The target is CCR4-NOT transcription complex subunit 9 from Agaricomycetes, possibly a single domain of it: METGSELSKTVAIFIVQKILLDETGLTYICHTYERFYAVGTVLSNMVNQLVETQAVRLLKHVVRCYLRLSDNLRYHQSYTL

The starting binder is an antibody Fv: VH: QVQLVESGGGVVQPGRSLRLSCAASGFTYDLYIAHWVRQAPGKGLEWVAVIFGGVDFIYYTDSVKGRFTISRDNSKNTLYLQMNTLRAEDTAVYYCARETFSDKDPDVFIMAVWGKGTTVTVSS VL: DIQMTQSPSSLSASVGDRVTITCRASQSVSSYLNWYQQKPGKAPKLLIYAASNLESGVPSRFSGSGSGTDFTLTISSLQPEDFATYYCQQDVSLPLTFGGGTKVEIK

Structure prediction before any mutation:
Amino acid sequence: METGSELSKTVAIFIVQKILLDETGLTYICHTYERFYAVGTVLSNMVNQLVETQAVRLLKHVVRCYLRLSDNLRYHQSYTL
Amino acid sequence: QVQLVESGGGVVQPGRSLRLSCAASGFTYDLYIAHWVRQAPGKGLEWVAVIFGGVDFIYYTDSVKGRFTISRDNSKNTLYLQMNTLRAEDTAVYYCARETFSDKDPDVFIMAVWGKGTTVTVSS
Amino acid sequence: DIQMTQSPSSLSASVGDRVTITCRASQSVSSYLNWYQQKPGKAPKLLIYAASNLESGVPSRFSGSGSGTDFTLTISSLQPEDFATYYCQQDVSLPLTFGGGTKVEIK
């Protein structure tokens, strides 16, 4: 259901953003490559639909998540492109 | 601190092309959300285009769609505006601007960093 | 597209005056409304974001209020450096749009 899908994406993006903005949350996600890669994959999957629907404000939150992931020096190069 | 410097403006005839550049300098190479905004002589501000880095999203104001192309080169920390098929109404000072996010409010992005502008004049 | 209407288009005021500038959106922009100051030959400078938040380094005599469609920028005691043009801008939908500007001149 498209309306339910948009709400679910909105909630998921805000949850991921909240976790990544927390220093403990960022450290946890970046502690293993598997978690780092998994979060990156989730964000990437959301981007395709958000671009298609021009959900601009949600896209800004995804960009903030990518920037937060890049704050970890271990993975900085992967997301600053 | 980040500075933005535009270049590439000039006087050109209608139908010609120009490429504007916006070089970012400082310790942060963060052009993830960047804009072009223009101002015709004696007129107000007009938003032109945005690029979202990392998510392949670009949007243009209607009057420039199909003629202007926004892009960026991360290796040079530079934002571009390719302006084709220029018209007299494109005459303006062109500013580049970068969004930053608020530390107080994670839901707020703001155009806080602006270049000094570069002038494009399109006339016969 | 969301149209932004500012009033007045210009005003004359004396140092020390309280100045009020209004901005009206053609449809709700929630609180996603910014205010900029621009002096001749200079780039715009962000003053207020999200309707009422002062940007860093902006004097406390500037304040913003409103939500939805009606917004106000207030300068509580006008100073010589405040003579400039002021723009509102909605940040809720593309294309982003600015008001037509309000020029504040010395009386």

Numbering runs sequentially along each chain. Binder residues carry the label VH or VL, and all others belong to the target. Every binding effect here is a prediction drawn from structures that are themselves computed, not measured.

The site is largely helical. Val47, Val51, Val56, Leu59, Val63 and Leu67 form a hydrophobic surface, much of it covered by VH Phe52, VH Val55 and VH Phe57 of CDR-H2. Beside it lie the basic Arg57, Lys60 and Arg64, with Lys60 forming salt bridges to VH Glu99 and VL Asp91. Each variant is built from and compared with the best design so far, called the working design.

Problem: What happens on changing VH aspartate 30 to asparagine and VH phenylalanine 57 to leucine?

Solution: Predicted binding is essentially unchanged, so neither edit is kept. VH Asn30 gains a hydrogen bond to the Thr80 backbone. VH Leu57 keeps Val51 and trades Val56 and Leu59 for Val47, while VH Tyr59 picks up Leu59 and the Val51 backbone. Gains and losses may cancel.

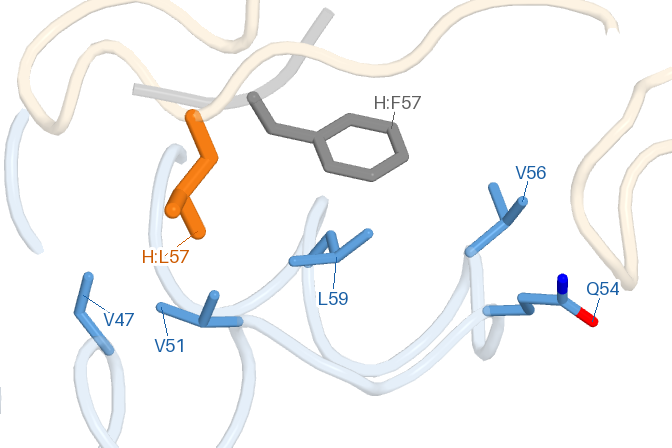
VH phenylalanine 57 to leucine, with the old side chain gray, the new one orange, and target residues including Val47, Val51, Val56 and Leu59 blue. Here and below, any dashes link polar atoms that lie close in one sampled model; the discussion ignores those that don't recur across predictions.

Problem: What follows from changing VH aspartate 107 to asparagine and VL aspartate 91 to tryptophan?

Solution: Predicted affinity falls sharply, and the working design stands. Both aspartates had hydrogen-bonded to target Arg57 through their backbones, and VL Asp91 had paired with Lys60. The variant cannot be placed reliably, so lost negative charge and added bulk are only possible causes.

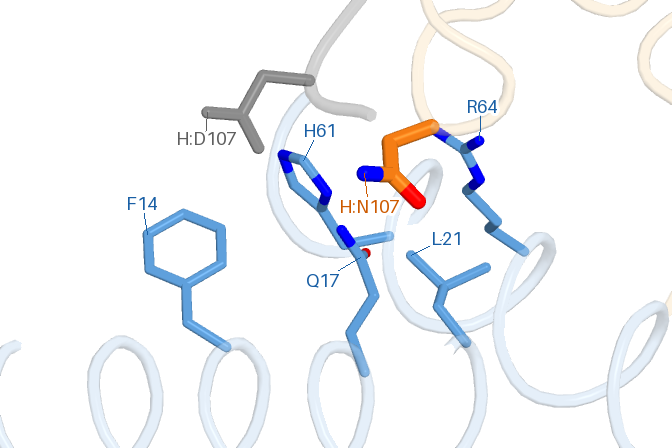
VH aspartate 107 to asparagine, overlaid on the earlier pose near Phe14, Gln17, His61 and Arg64.

Problem: How does the design respond to VH leucine 31 to arginine with VH glycine 53 to proline?

Solution: The pair is predicted to stabilize the complex and enters the working design. VH Leu31 had no steady contact, whereas VH Arg31 in CDR-H1 forms a salt bridge with Asp71, hydrogen-bonds to Ser70 and the Leu67 backbone, and lies against Leu67. VH Pro53 rests on Val63, which glycine only grazed, and may stiffen CDR-H2. Either edit could be responsible.

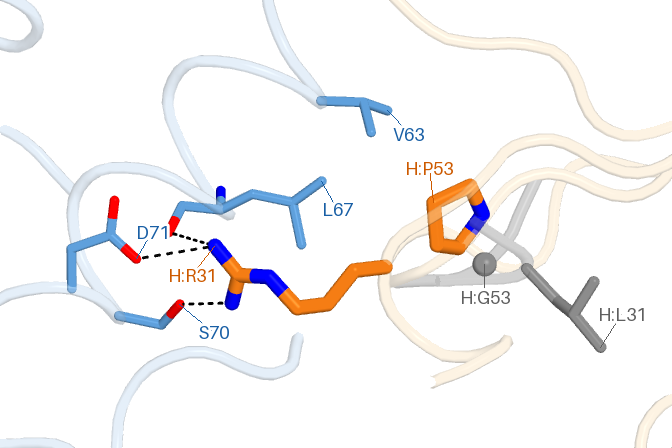
VH leucine 31 to arginine and glycine 53 to proline near Val63, Leu67, Ser70 and Asp71, with the old binder overlaid on the new pose.

Problem: What about VH phenylalanine 101 to tryptophan with VL glutamate 55 to glutamine?

Solution: Predicted affinity holds level, and the edits are set aside. Either ring at VH 101 in CDR-H3 lies against Arg64, so the larger one finds no new partner. VL 55 has no lasting target contact in either form.

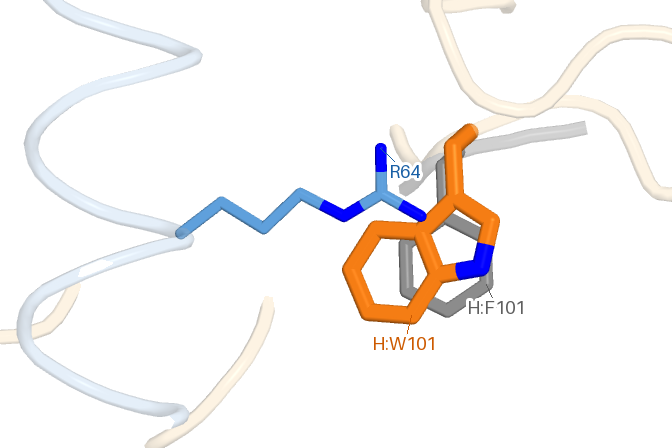
VH phenylalanine 101 to tryptophan beside Arg64.

Problem: What comes of VH phenylalanine 109 to leucine and VL leucine 94 to isoleucine?

Solution: Predicted binding is greatly reduced, and the variant is dropped. VH Phe109 had packed against Lys60 and His61, and VL Leu94 against Val56. Both replacements remain hydrophobic, which suggests that shape matters, but there is no dependable pose to show where.

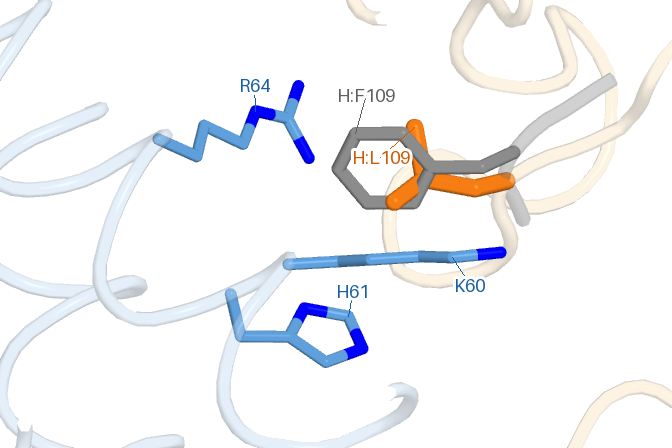
VH phenylalanine 109 to leucine near Lys60, His61 and Arg64.

Problem: What is the effect of VH tyrosine 29 to phenylalanine with VH arginine 31 to leucine?

Solution: These edits are predicted to destabilize the complex and are not kept. VH 29 has no steady contact before or after. VH Leu31 still touches Leu67 but cannot supply arginine's hydrogen bonds or its salt bridge to Asp71. That loss may contribute, along with reduced CDR-H2 packing on Val56 and Val63.

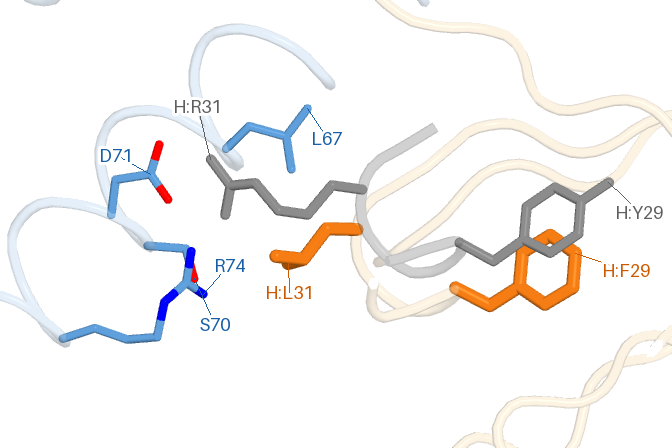
VH arginine 31 to leucine and tyrosine 29 to phenylalanine, with Leu67, Ser70, Asp71 and Arg74.

Problem: How do VH arginine 31 to tyrosine and VH proline 53 to glutamine fare?

Solution: Predicted affinity falls, leaving the working design in place. VH Tyr31 packs against Tyr66, Leu67 and Ser70 without arginine's polar bonds, and VH Gln53 gives up proline's contact with Val63. The new aromatic packing apparently does not cover the combined losses.

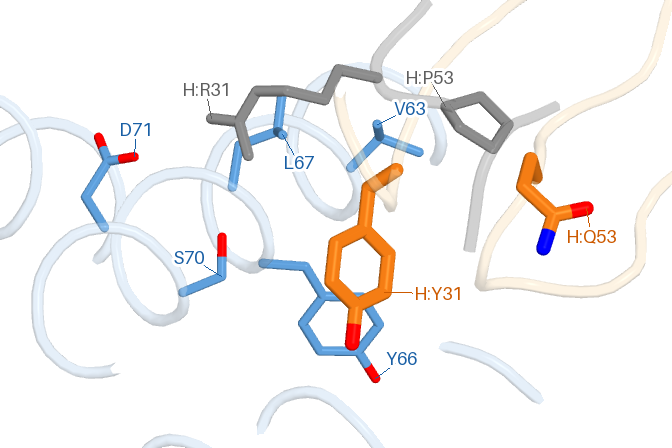
VH arginine 31 to tyrosine and proline 53 to glutamine, with Val63, Tyr66, Leu67, Ser70 and Asp71.

Problem: What if VH arginine 31 to leucine accompanies VH isoleucine 58 to threonine?

Solution: Predicted affinity falls steeply, and both edits are discarded. VH Leu31 again retains only the packing on Leu67, while neither residue at VH 58 steadily touches the target. The contacts do not explain why this drop exceeds the earlier one with leucine.

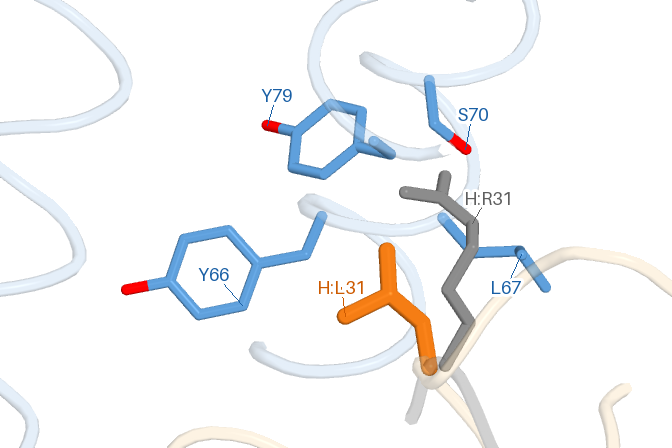
VH arginine 31 to leucine near Tyr66, Leu67, Ser70 and Tyr79, with the old binder overlaid on the new pose.

Problem: What results from VH phenylalanine 101 to tyrosine and VH proline 106 to alanine?

Solution: Predicted binding is about the same, so the working design stays. VH Tyr101 meets Arg64 as phenylalanine did. VH 106 hydrogen-bonds to Arg64 through its backbone, which probably explains why alanine can stand in for proline.

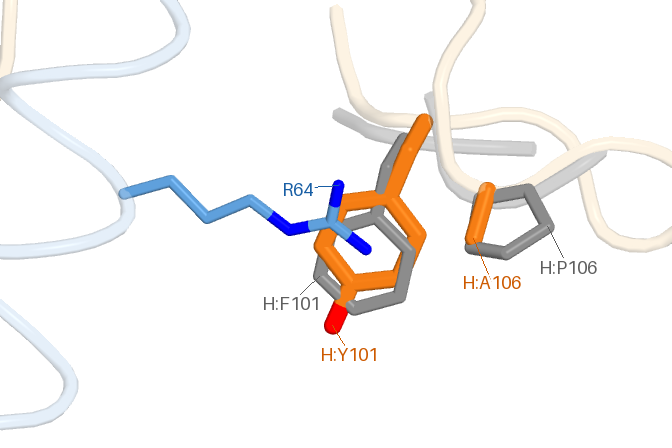
VH phenylalanine 101 to tyrosine and proline 106 to alanine around Arg64.

Problem: What happens with VH phenylalanine 57 to arginine plus VH phenylalanine 101 to tryptophan?

Solution: Predicted affinity rises, and both edits are carried forward. VH Arg57 loses Val56 but keeps packing on Val51 and Leu59, and it hydrogen-bonds to the backbones of Val47 and Leu50, which a phenyl ring cannot do. Nearby, VH Tyr59 gains a bond to the Val51 backbone. VH Trp101 now reaches Leu67 as well as Arg64. Tryptophan's earlier neutral showing points toward the arginine, although no variant isolates it.

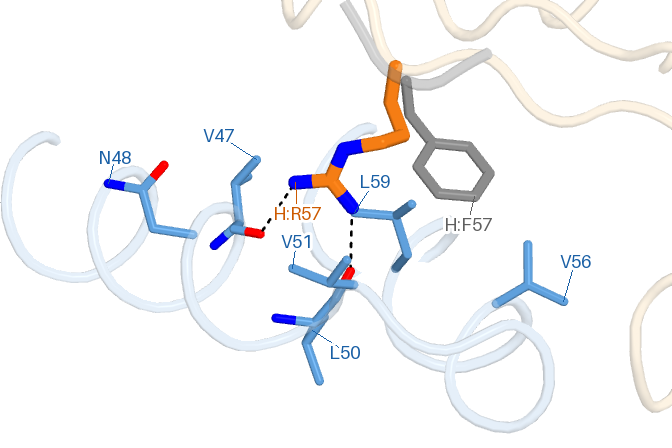
VH phenylalanine 57 to arginine among Val47, Leu50, Val51, Val56 and Leu59.

Problem: Where do VH valine 55 to isoleucine and VH aspartate 107 to asparagine lead?

Solution: Predicted affinity barely moves, and neither edit is adopted. VH Ile55 adds Leu59 to its contacts with Val47 and Val63. VH Asn107 exchanges a salt bridge with target Arg57 and a hydrogen bond with His61 for a bond to Gln17. Its tolerance here hints that VL Trp91 drove the earlier large loss.

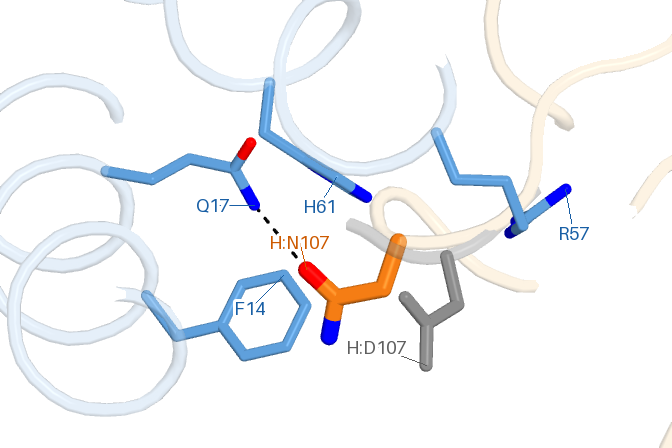
VH aspartate 107 to asparagine near target Phe14, Gln17, Arg57 and His61.

Problem: What do VH arginine 31 to glycine and VH proline 106 to glutamine do together?

Solution: They leave predicted binding roughly unchanged, and the working design is retained. VH Gly31 loses arginine's polar bonds and only brushes Leu67. VH Gln106 bonds to Arg64 through both backbone and side chain, where proline's backbone had engaged His61. This gain may compensate, or leucine and tyrosine at VH 31 may carry a cost that glycine avoids.

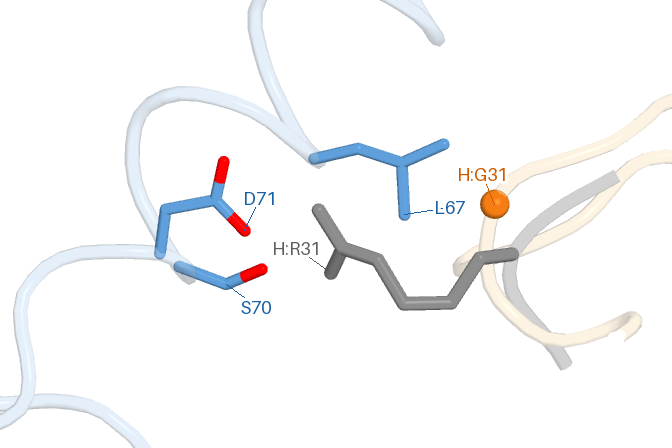
VH arginine 31 to glycine beside Leu67, Ser70 and Asp71.

Problem: How does VH arginine 31 to leucine behave alongside VH tryptophan 101 to phenylalanine?

Solution: The combination is predicted to destabilize the complex strongly and is rejected. VH Leu31 lacks the polar bonds to Leu67, Ser70 and Asp71, and VH Phe101 no longer reaches Leu67. VH Arg57 and VH Tyr59 also lose their bonds to the Leu50 and Val51 backbones, so the cost may be spread across the interface.

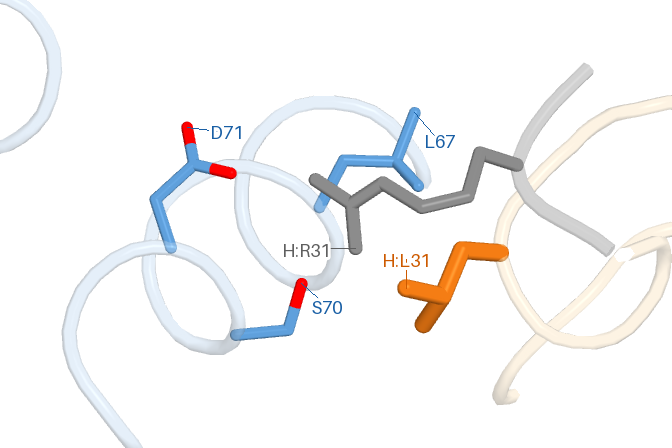
VH arginine 31 to leucine beside Leu67, Ser70 and Asp71.

Problem: What follows from VH phenylalanine 52 to glutamate with VH proline 106 to threonine?

Solution: Predicted binding is severely reduced, so neither edit stays. VH Phe52 had covered Val56, Leu59 and Lys60, while VH Pro106 bonded to His61 through its backbone. Burying a carboxylate against a largely hydrophobic patch is a plausible penalty, but no trustworthy pose emerges and the threonine may contribute.

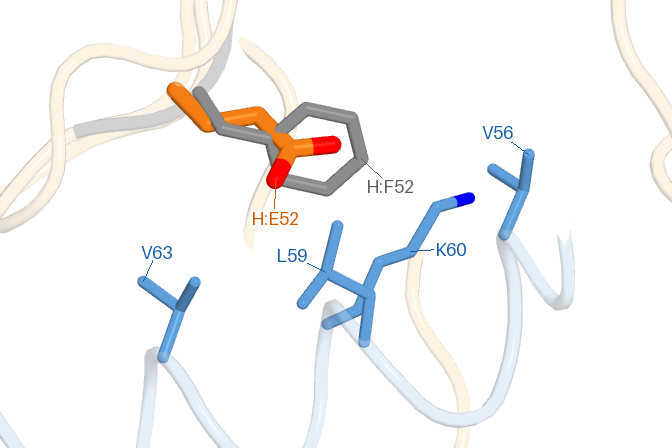
VH phenylalanine 52 to glutamate near Val56, Leu59, Lys60 and Val63.

Problem: What if VH valine 55 to isoleucine is paired with VL leucine 96 to tyrosine?

Solution: Predicted binding is improved, and this becomes the working design. VH Ile55 touches Val47 and Val63 just as valine did. In CDR-L3, VL Tyr96 hydrogen-bonds to Lys60 where leucine made no steady contact, while VL Asp91 loses its salt bridge to that lysine. The added hydroxyl is the likelier source of the gain, since the previous variant with VH Ile55 was neutral, though tyrosine is not tested alone.

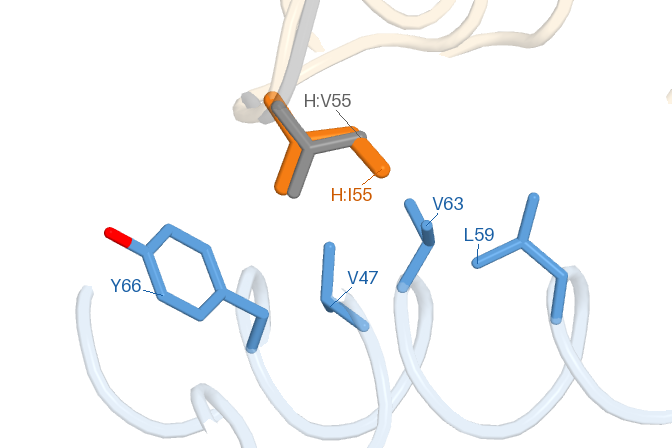
VH valine 55 to isoleucine among Val47, Leu59, Val63 and Tyr66.

Problem: What is the outcome of VH isoleucine 33 to leucine and VH phenylalanine 109 to isoleucine?

Solution: There is little change in predicted affinity, and the edits are left out. Both positions still pack against Lys60, although VH Ile109 loses His61. An aromatic ring at VH 109 therefore seems dispensable in this setting.

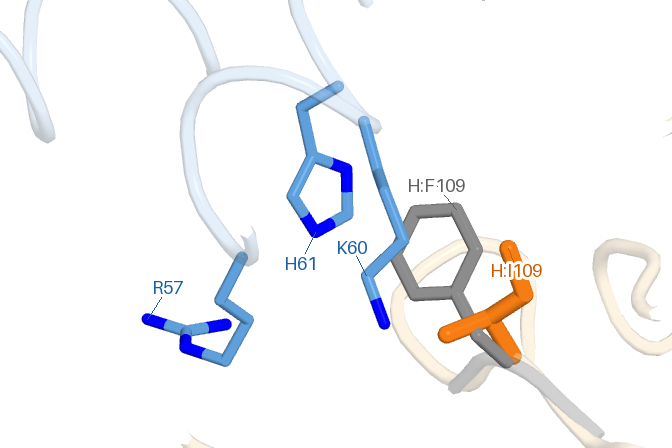
VH phenylalanine 109 to isoleucine near target Arg57, Lys60 and His61.

Problem: How about VH glycine 54 to isoleucine with VH isoleucine 58 to threonine?

Solution: Predicted binding stays level, and the working design remains. VH Ile54 settles against Tyr66 and Leu67, which glycine scarcely reached, and VH 58 still lacks a steady contact. However, VH Arg31 loses its bond to the Leu67 backbone and VH Pro53 its packing on Leu67, so the added bulk may just displace existing contacts.

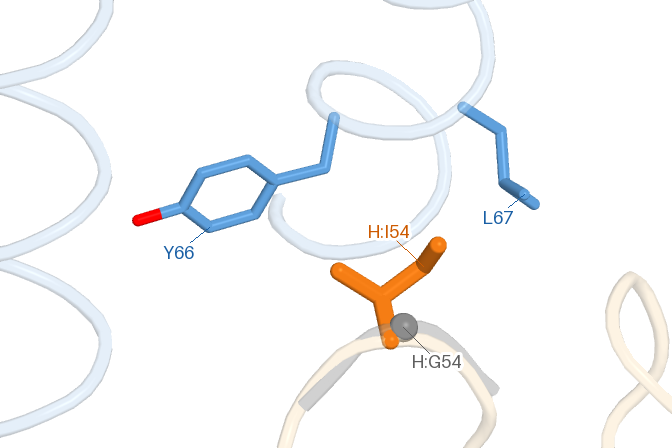
VH glycine 54 to isoleucine beside Tyr66 and Leu67.

Problem: What comes of VH glutamate 99 to tyrosine and VL leucine 94 to methionine?

Solution: Predicted affinity falls a long way, and the variant is discarded. VH Glu99 had formed a salt bridge with Lys60, while VL Leu94 packed against Thr53 and Val56 and bonded to Thr53 through its backbone. Disturbing either could explain the loss, but the variant's pose is too uncertain to tell.

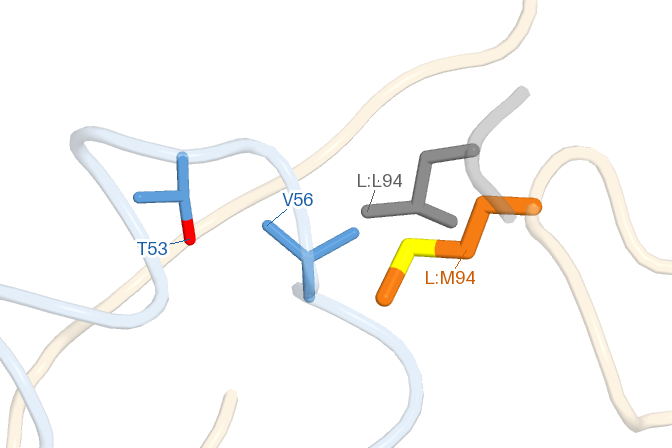
VL leucine 94 to methionine beside Thr53 and Val56.

The best design overall carries VH Arg31, VH Pro53, VH Ile55, VH Arg57, VH Trp101 and VL Tyr96: VH: QVQLVESGGGVVQPGRSLRLSCAASGFTYDRYIAHWVRQAPGKGLEWVAVIFPGIDRIYYTDSVKGRFTISRDNSKNTLYLQMNTLRAEDTAVYYCARETWSDKDPDVFIMAVWGKGTTVTVSS VL: DIQMTQSPSSLSASVGDRVTITCRASQSVSSYLNWYQQKPGKAPKLLIYAASNLESGVPSRFSGSGSGTDFTLTISSLQPEDFATYYCQQDVSLPYTFGGGTKVEIK

Its predicted binding is greatly improved over the start, and its interface is modelled with moderate confidence.

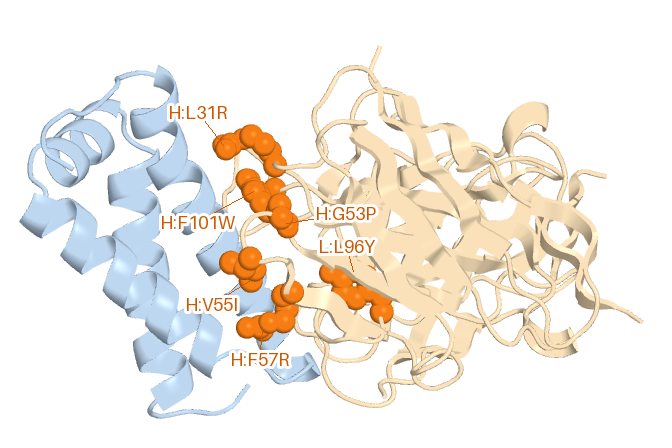
The final complex, with the target pale blue, the binder pale orange, and side chains that differ from the start as orange spheres.

The predictions favor a hydrophobic center with polar bonds at its edges. VH Phe52, VH Pro53 and a branched aliphatic residue at VH 55 cover the surface from Val47 to Leu67, with VL Leu94 against Thr53 and Val56 and an aromatic ring at VH 101 against Arg64. At one edge, VH Arg57 and VH Tyr59 hydrogen-bond to the target backbone, and at the other VH Arg31 reaches Ser70 and Asp71. Lys60 is well served by an acid at VH 99, a tyrosine hydroxyl at VL 96, and hydrophobic packing from VH 33 and VH 109.

The predictions most consistently disfavor leucine at VH 31, although glycine is tolerated there alongside VH Gln106. With less certainty, because each appears in only one pair of edits, they also argue against an acid at VH 52, bulky aromatics replacing the acids at VH 99 or VL 91, and isoleucine or methionine at VL 94.